# Editing a nanobody against a ChrR-like cupin

The target is a ChrR-like cupin domain-containing protein from Sphingomonadaceae: MKHKDIFARDIEWIAGDEGVRFAQFLLDPNDAEESPAVILAKFEPGEEIHPHTHACNYLEYIVQGSQKVGKINFEAGDVRWAAAGTGYGPIKIGLEGCTVLIVFETASKSAPILLGKARGLAAAAQ

The starting binder is a 122-residue nanobody: EVQVVESGGGLVQPGGSLRLSCAASGFKYPFSKYQIGWYRQAPGNQHERVAIITPYGDTDYPDSVKGRFTISRDNAKNTGYLQMNSLKSEDTAVYYCATFRFEGPFIVKEYWGQGTQVTVSS

This is the structural model for those sequences.
Amino acid sequence: MKHKDIFARDIEWIAGDEGVRFAQFLLDPNDAEESPAVILAKFEPGEEIHPHTHACNYLEYIVQGSQKVGKINFEAGDVRWAAAGTGYGPIKIGLEGCTVLIVFETASKSAPILLGKARGLAAAAQ
Amino acid sequence: EVQVVESGGGLVQPGGSLRLSCAASGFKYPFSKYQIGWYRQAPGNQHERVAIITPYGDTDYPDSVKGRFTISRDNAKNTGYLQMNSLKSEDTAVYYCATFRFEGPFIVKEYWGQGTQVTVSS
């Protein structure tokens, strides 16, 4: 088991119900629980991601498109790091969509924990 | 139409108990596939997570309520519960039930109730 090549055309995408699709790559496939996980994700234009956290450290690199957190814009090339337990969001996906590469320290701790409603709770009201 | 409705809030004295209920209906997937969380917000504060229960029964609580609050669920009744014991004045808040489903690291669906007021005061 020296290496594995995965070409873009051969990536198996998992399509979510709500405007995201993703692929997961384990850094150590022989230890699926403790391995770092790399997630390549594509978000549809205009999506909003509510505030959440994860139980491990993670880093997000913007590959393409844009996203906004509060008044801060992130574009291709930008990096955002978060410590385990740190809340982040809401995140508004730009009108061109957003492709991100996310590195989770530990695959088994990557499941999201919802922190609360998006900052636009009043905006969801009439 | 999906609905999530809290009930069971009210006025209690310090040291008292309340049991909140979270009734869910209209989900496209079985209720058992959703994670349930209870959240609270006091005036001037951000939302605080107070309990979650996974589809598999695992629970998590912050230190501020651990040992006093217990989350549970009855999947046959599409209902989640929060048992709150040894209530303190700092527990006064609007309590919200939220349900959500995730795929990998992403929340793909979430629904929030309108909240129920809990007031702990003498």

The site combines hydrophobic strand residues of the target, including Phe22, Ile39 and Phe43, with loops carrying His50 and Ser110 through Leu121. The nanobody meets it with its CDR3 loop and nearby framework. Numbering is sequential along each chain and follows no antibody scheme.

All structures and outcomes here are computed, not measured. Each variant is built on the template, meaning the best design so far.

1. The edits p.Pro105Phe and p.Glu110Leu replace a proline lying against target Ile39, Phe104 and Ser110, and a glutamate hydrogen-bonded to target His50. The variant's predicted binding underperforms the template's. It has no reliable bound position. Phenylalanine may crowd the site, and leucine cannot make that hydrogen bond, but their effects cannot be separated.

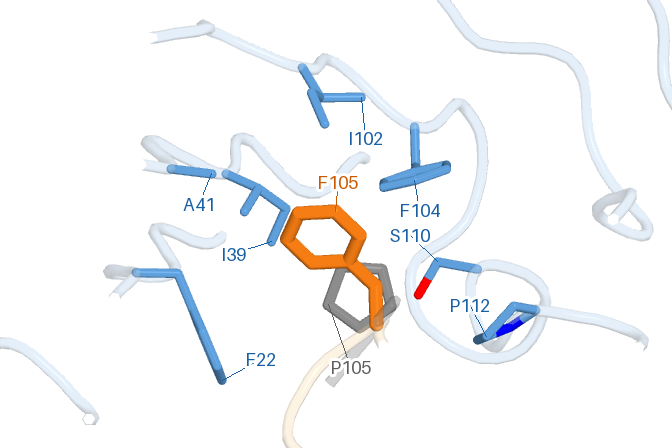
The p.Pro105Phe edit, with the old side chain gray, the new one orange, and target residues including Ile39, Phe104 and Ser110 blue. Dashes in these pictures mark polar contacts in a single prediction; some don't hold up in repeat predictions, and the text doesn't count them.

2. The edit p.Ile107Tyr changes an isoleucine resting on target Pro112 and Leu114. Benchmarked against the template, the variant ranks lower for predicted binding. Its placement is uncertain, perhaps because a long, polar-tipped ring fits poorly against this nonpolar patch.

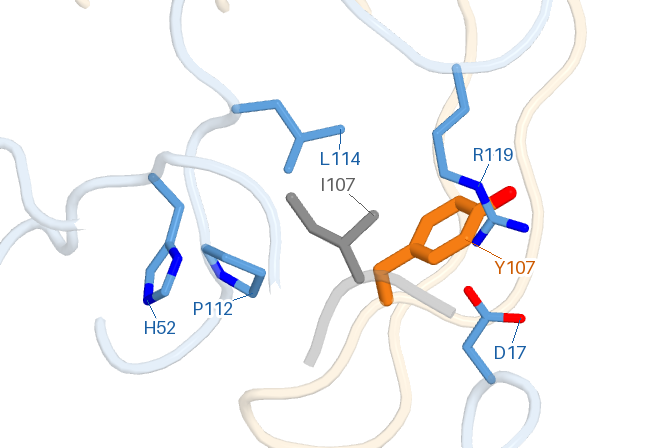
The p.Ile107Tyr edit near target His52, Pro112 and Leu114.

3. With p.Phe100Tyr, a hydroxyl is added to a ring that touches target Leu114. The variant is expected to gain affinity, and becomes the template. Tyr100 keeps that contact, reaches target Ile113 and hydrogen-bonds to the Leu114 backbone, while binder Val108 now meets target Asp17. The likely benefit is a polar anchor gained without giving up aromatic packing.

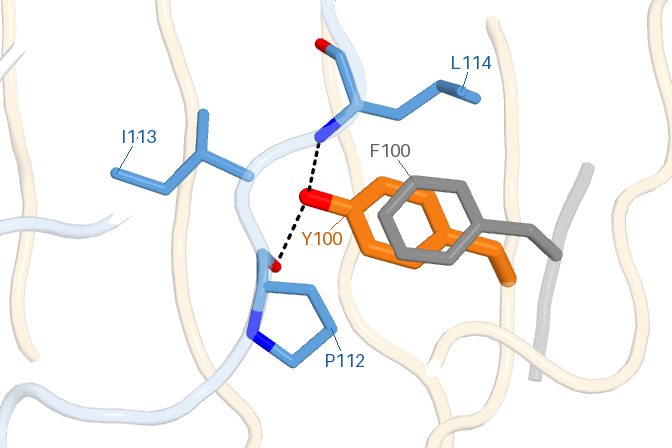
The p.Phe100Tyr edit beside target Pro112, Ile113 and Leu114.

4. The edit p.Ile107Asp puts an acid where isoleucine contacts target Pro112 and Leu114. Judged against the template, the variant's modelled hold is far looser. No dependable complex emerges. Aspartate probably sacrifices hydrophobic contact while bringing negative charge near target Asp17.

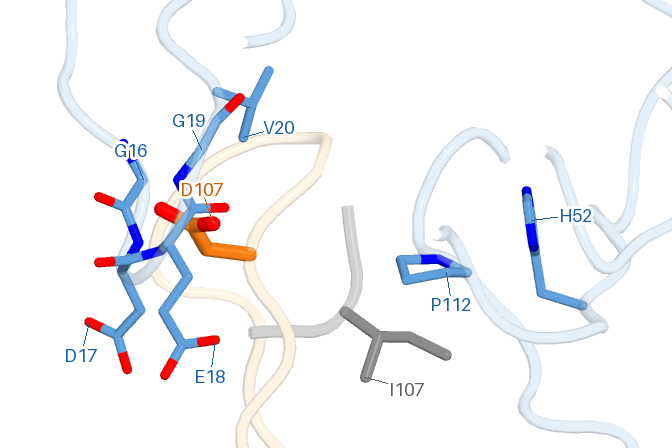
The p.Ile107Asp variant laid onto the template's pose, near target Asp17, Val20 and Pro112.

5. The edits p.Lys28Thr and p.Lys109Asn replace a CDR1 lysine with no lasting target contact and a CDR3 lysine that grazes target Asp17 and Glu18. The variant's predicted binding outperforms the template's, and both edits carry forward. Thr28 also lacks a steady partner, Asn109 only brushes target Asp17, and binder Ile52 leaves target Ile113. These contacts do not explain the gain, and neither edit can take sole credit.

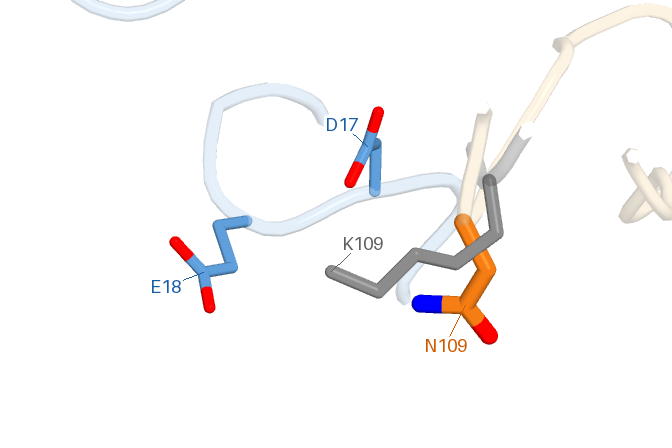
The p.Lys109Asn edit beside target Asp17 and Glu18.

6. In p.Pro105Asn, an amide replaces the proline nestled against target Ile39, Phe104 and Ser110. The variant ranks far below the template for computed binding. Its contacts cannot be assigned confidently. Taken with the phenylalanine variant, this suggests that proline's compact shape and backbone constraint suit the spot.

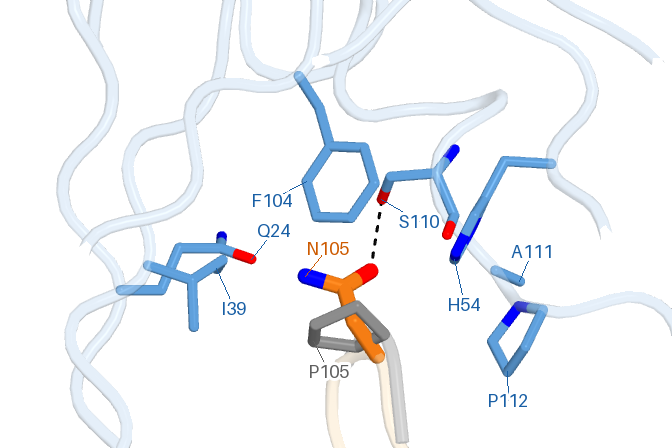
The p.Pro105Asn edit among target Ile39, Phe104 and Ser110.

7. The edit p.Phe102Tyr alters the binder ring lying on target Ala111 and Pro112. The variant is predicted to gain affinity, and becomes the template. Tyr102 touches the same residues with no new hydrogen bond, so the contacts leave the improvement unexplained.

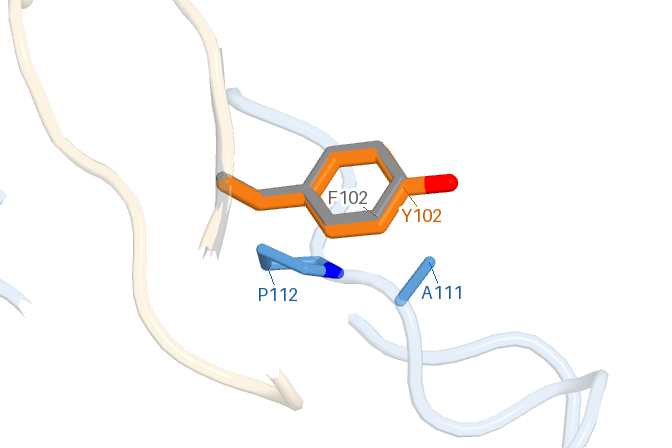
The p.Phe102Tyr edit beside target Ala111 and Pro112.

8. On this template, p.Ile107Asp again replaces the isoleucine touching target Pro112 and Leu114. The variant's predicted hold is far looser than the template's. It finds no convincing placement, suggesting that the intervening edits cannot offset a charge on this nonpolar patch.

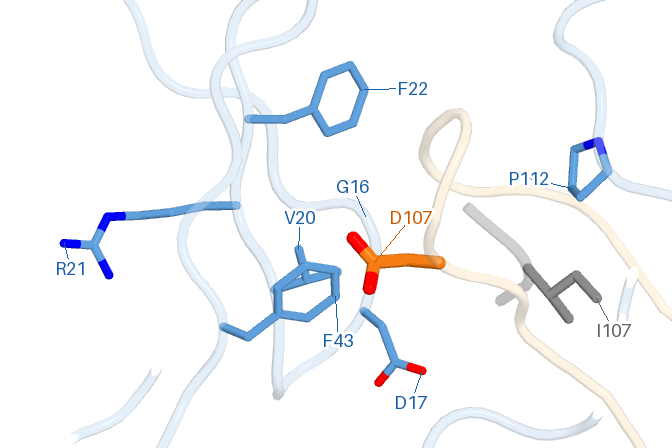
The p.Ile107Asp variant overlaid on the template's pose, near target Asp17, Phe22 and Pro112.

9. The edit p.Ile107Phe offers target Pro112 and Leu114 an aromatic ring in place of the same isoleucine. The variant's computed binding underperforms the template's. Phe107 keeps both partners and adds target His52 and Ile113, and binder His47 reaches target Leu121. However, binder Arg49 and Glu110 lose target Ile113 and Leu114, respectively. The larger ring may make its contacts at its neighbors' expense.

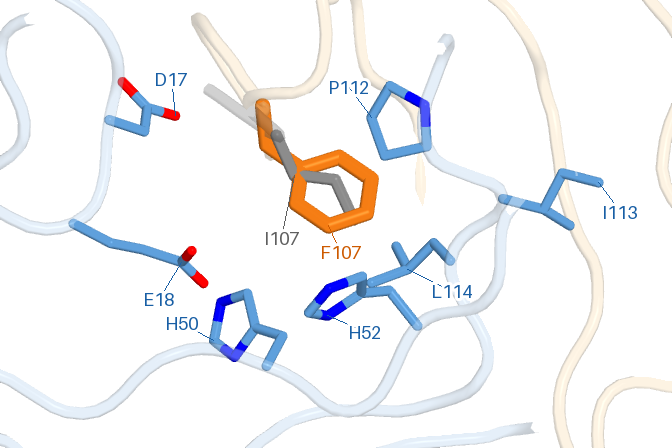
The p.Ile107Phe edit among target His52, Pro112, Ile113 and Leu114.

10. With p.Glu110His, histidine replaces a glutamate that hydrogen-bonds to target His50 and leans on target Leu114. Benchmarked against the template, the variant ranks far lower for predicted binding. His110 still touches His50 but loses both the bond and the Leu114 contact. Glutamate's reach and carboxylate probably make it the better partner.

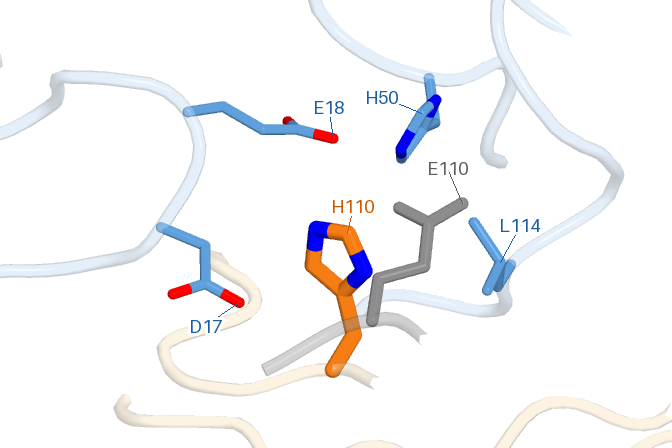
The p.Glu110His edit near target His50 and Leu114.

11. The edit p.Tyr102Arg exchanges the ring covering target Ala111 and Pro112 for a flexible, charged chain. The variant is expected to lose a great deal of affinity. Its bound arrangement is unresolved. Aromatic faces stack well on proline, and arginine likely makes a poor substitute.

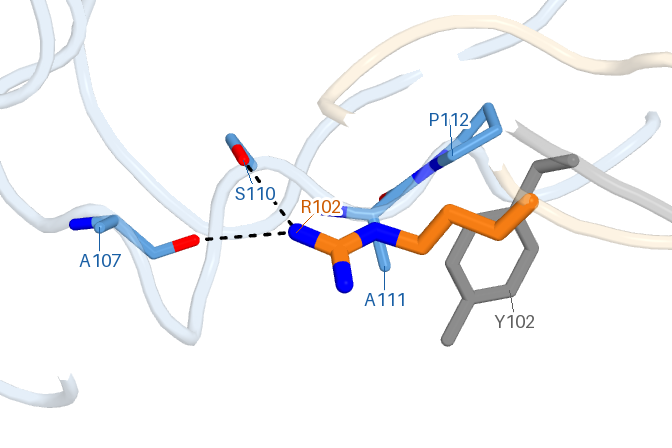
The p.Tyr102Arg edit near target Ala111 and Pro112.

12. In p.Gly104Ser, a side chain is added to a glycine that skims target Phe22, Ala111 and Pro112. Judged against the template, the variant's modelled hold is looser. Ser104 also grazes target Gln24 and Ser110, and binder Asn109 gains a backbone hydrogen bond to target Asp17, but binder Arg49 loses target Ile113. The loop may need glycine's small size or backbone freedom.

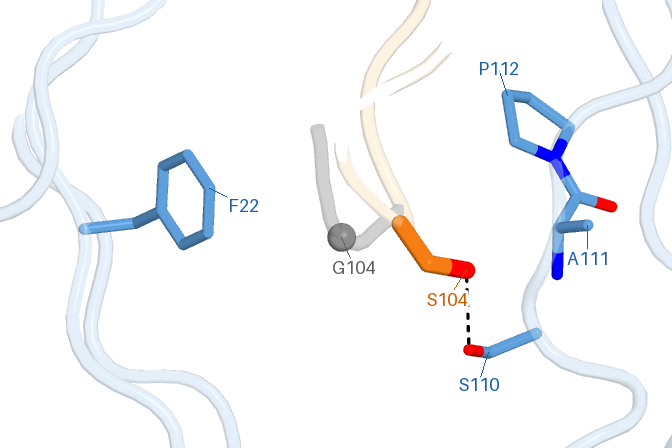
The p.Gly104Ser edit beside target Phe22, Ser110, Ala111 and Pro112.

13. The edits p.Gly104Pro and p.Ile107Thr change that lightly touching glycine and the isoleucine on target Pro112 and Leu114. The variant's predicted binding underperforms the template's by a wide margin. No trustworthy pose results. Proline could distort the loop and threonine offers less nonpolar surface, so either or both may be responsible.

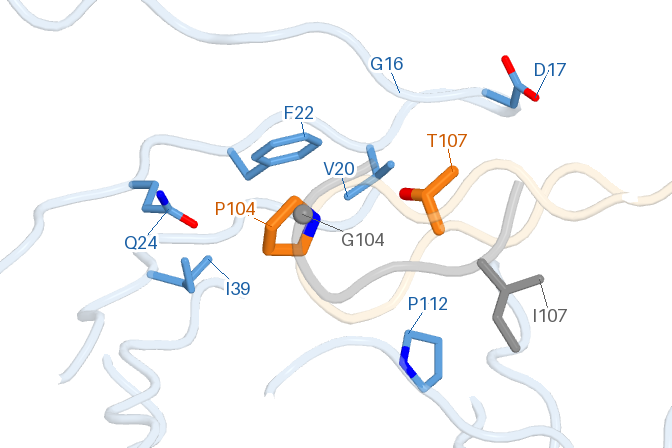
The p.Gly104Pro and p.Ile107Thr edits near target Val20, Phe22 and Pro112.

14. The edits p.Phe106Met and p.Val108Thr replace a ring seated among target Val20, Phe22, Ile39, Ala41, Phe43 and Ile102, and a valine on target Gly16 and Asp17. The variant ranks below the template for computed binding. Met106 retains only Phe22 and Phe43, and Thr108 only Gly16. Binder Arg49 loses target Ile113, although binder His47 reaches target Gly120 and binder Asn109 gains a backbone hydrogen bond to target Asp17. An underfilled pocket is a plausible cause, but neither edit is tested alone.

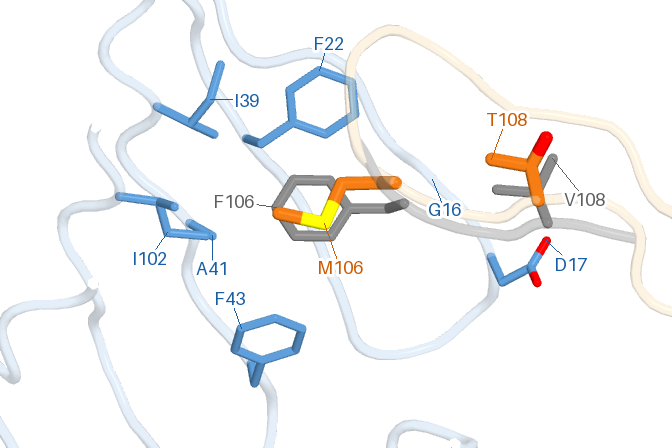
The p.Phe106Met and p.Val108Thr edits among target Gly16, Asp17, Phe22 and Phe43.

15. The edits p.Tyr100His and p.Glu110Trp replace the hydrogen-bond partners of the target's Leu114 backbone and His50. The variant is predicted to lose affinity sharply. His100 bonds to the target's Pro112 backbone instead, and Trp110 touches His50 and Leu114 without bonding. Among other shifts, target Asp17 gains a salt bridge with binder Arg101 but sits near the like charge of binder Glu103. Losing the original hydrogen bonds may outweigh the gains, though each edit's share is unknown.

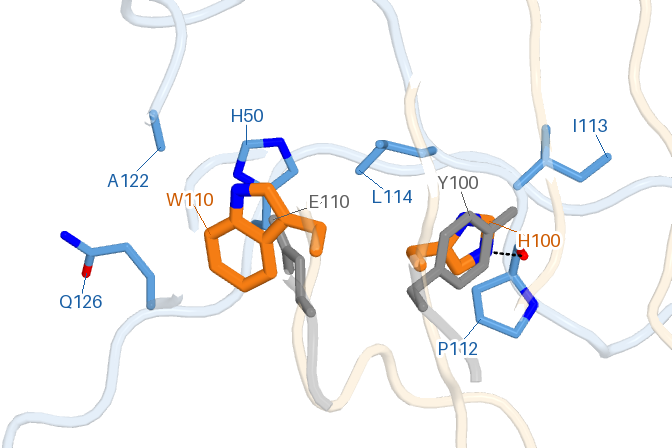
The p.Tyr100His and p.Glu110Trp edits near target His50, Pro112, Ile113 and Leu114.

The best design overall is variant 7, carrying p.Lys28Thr, p.Phe100Tyr, p.Phe102Tyr and p.Lys109Asn. Its predicted binding is far better than the starting design's, and its interface is modelled with moderate confidence.

Its sequence is: EVQVVESGGGLVQPGGSLRLSCAASGFTYPFSKYQIGWYRQAPGNQHERVAIITPYGDTDYPDSVKGRFTISRDNAKNTGYLQMNSLKSEDTAVYYCATYRYEGPFIVNEYWGQGTQVTVSS

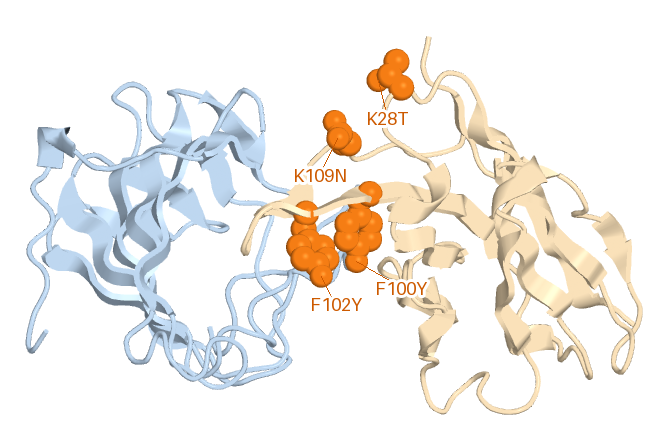
The final complex, with the target pale blue, the binder pale orange and the changed side chains as orange spheres.

Against this target, the predictions favor a closely fitted hydrophobic CDR3 tip. Binder Phe106 fills the pocket on the strands, Pro105 sits beside it, and Ile107 lays a medium-sized aliphatic chain on target Pro112 and Leu114. Glycine is preferred at binder position 104.

Around that tip, they favor Tyr102 on target Ala111 and Pro112, Tyr100 hydrogen-bonded to the target's Leu114 backbone, and Glu110 bonded to target His50. Framework Tyr39 and Trp112 also contact the target's Leu114 loop but are untested, while binder Thr28 and Asn109 are supported only as a pair.

The predictions disfavor charge or aromatic bulk at binder position 107, arginine at 102, replacing Gly104 or Pro105, and giving up the hydrogen bond from Glu110.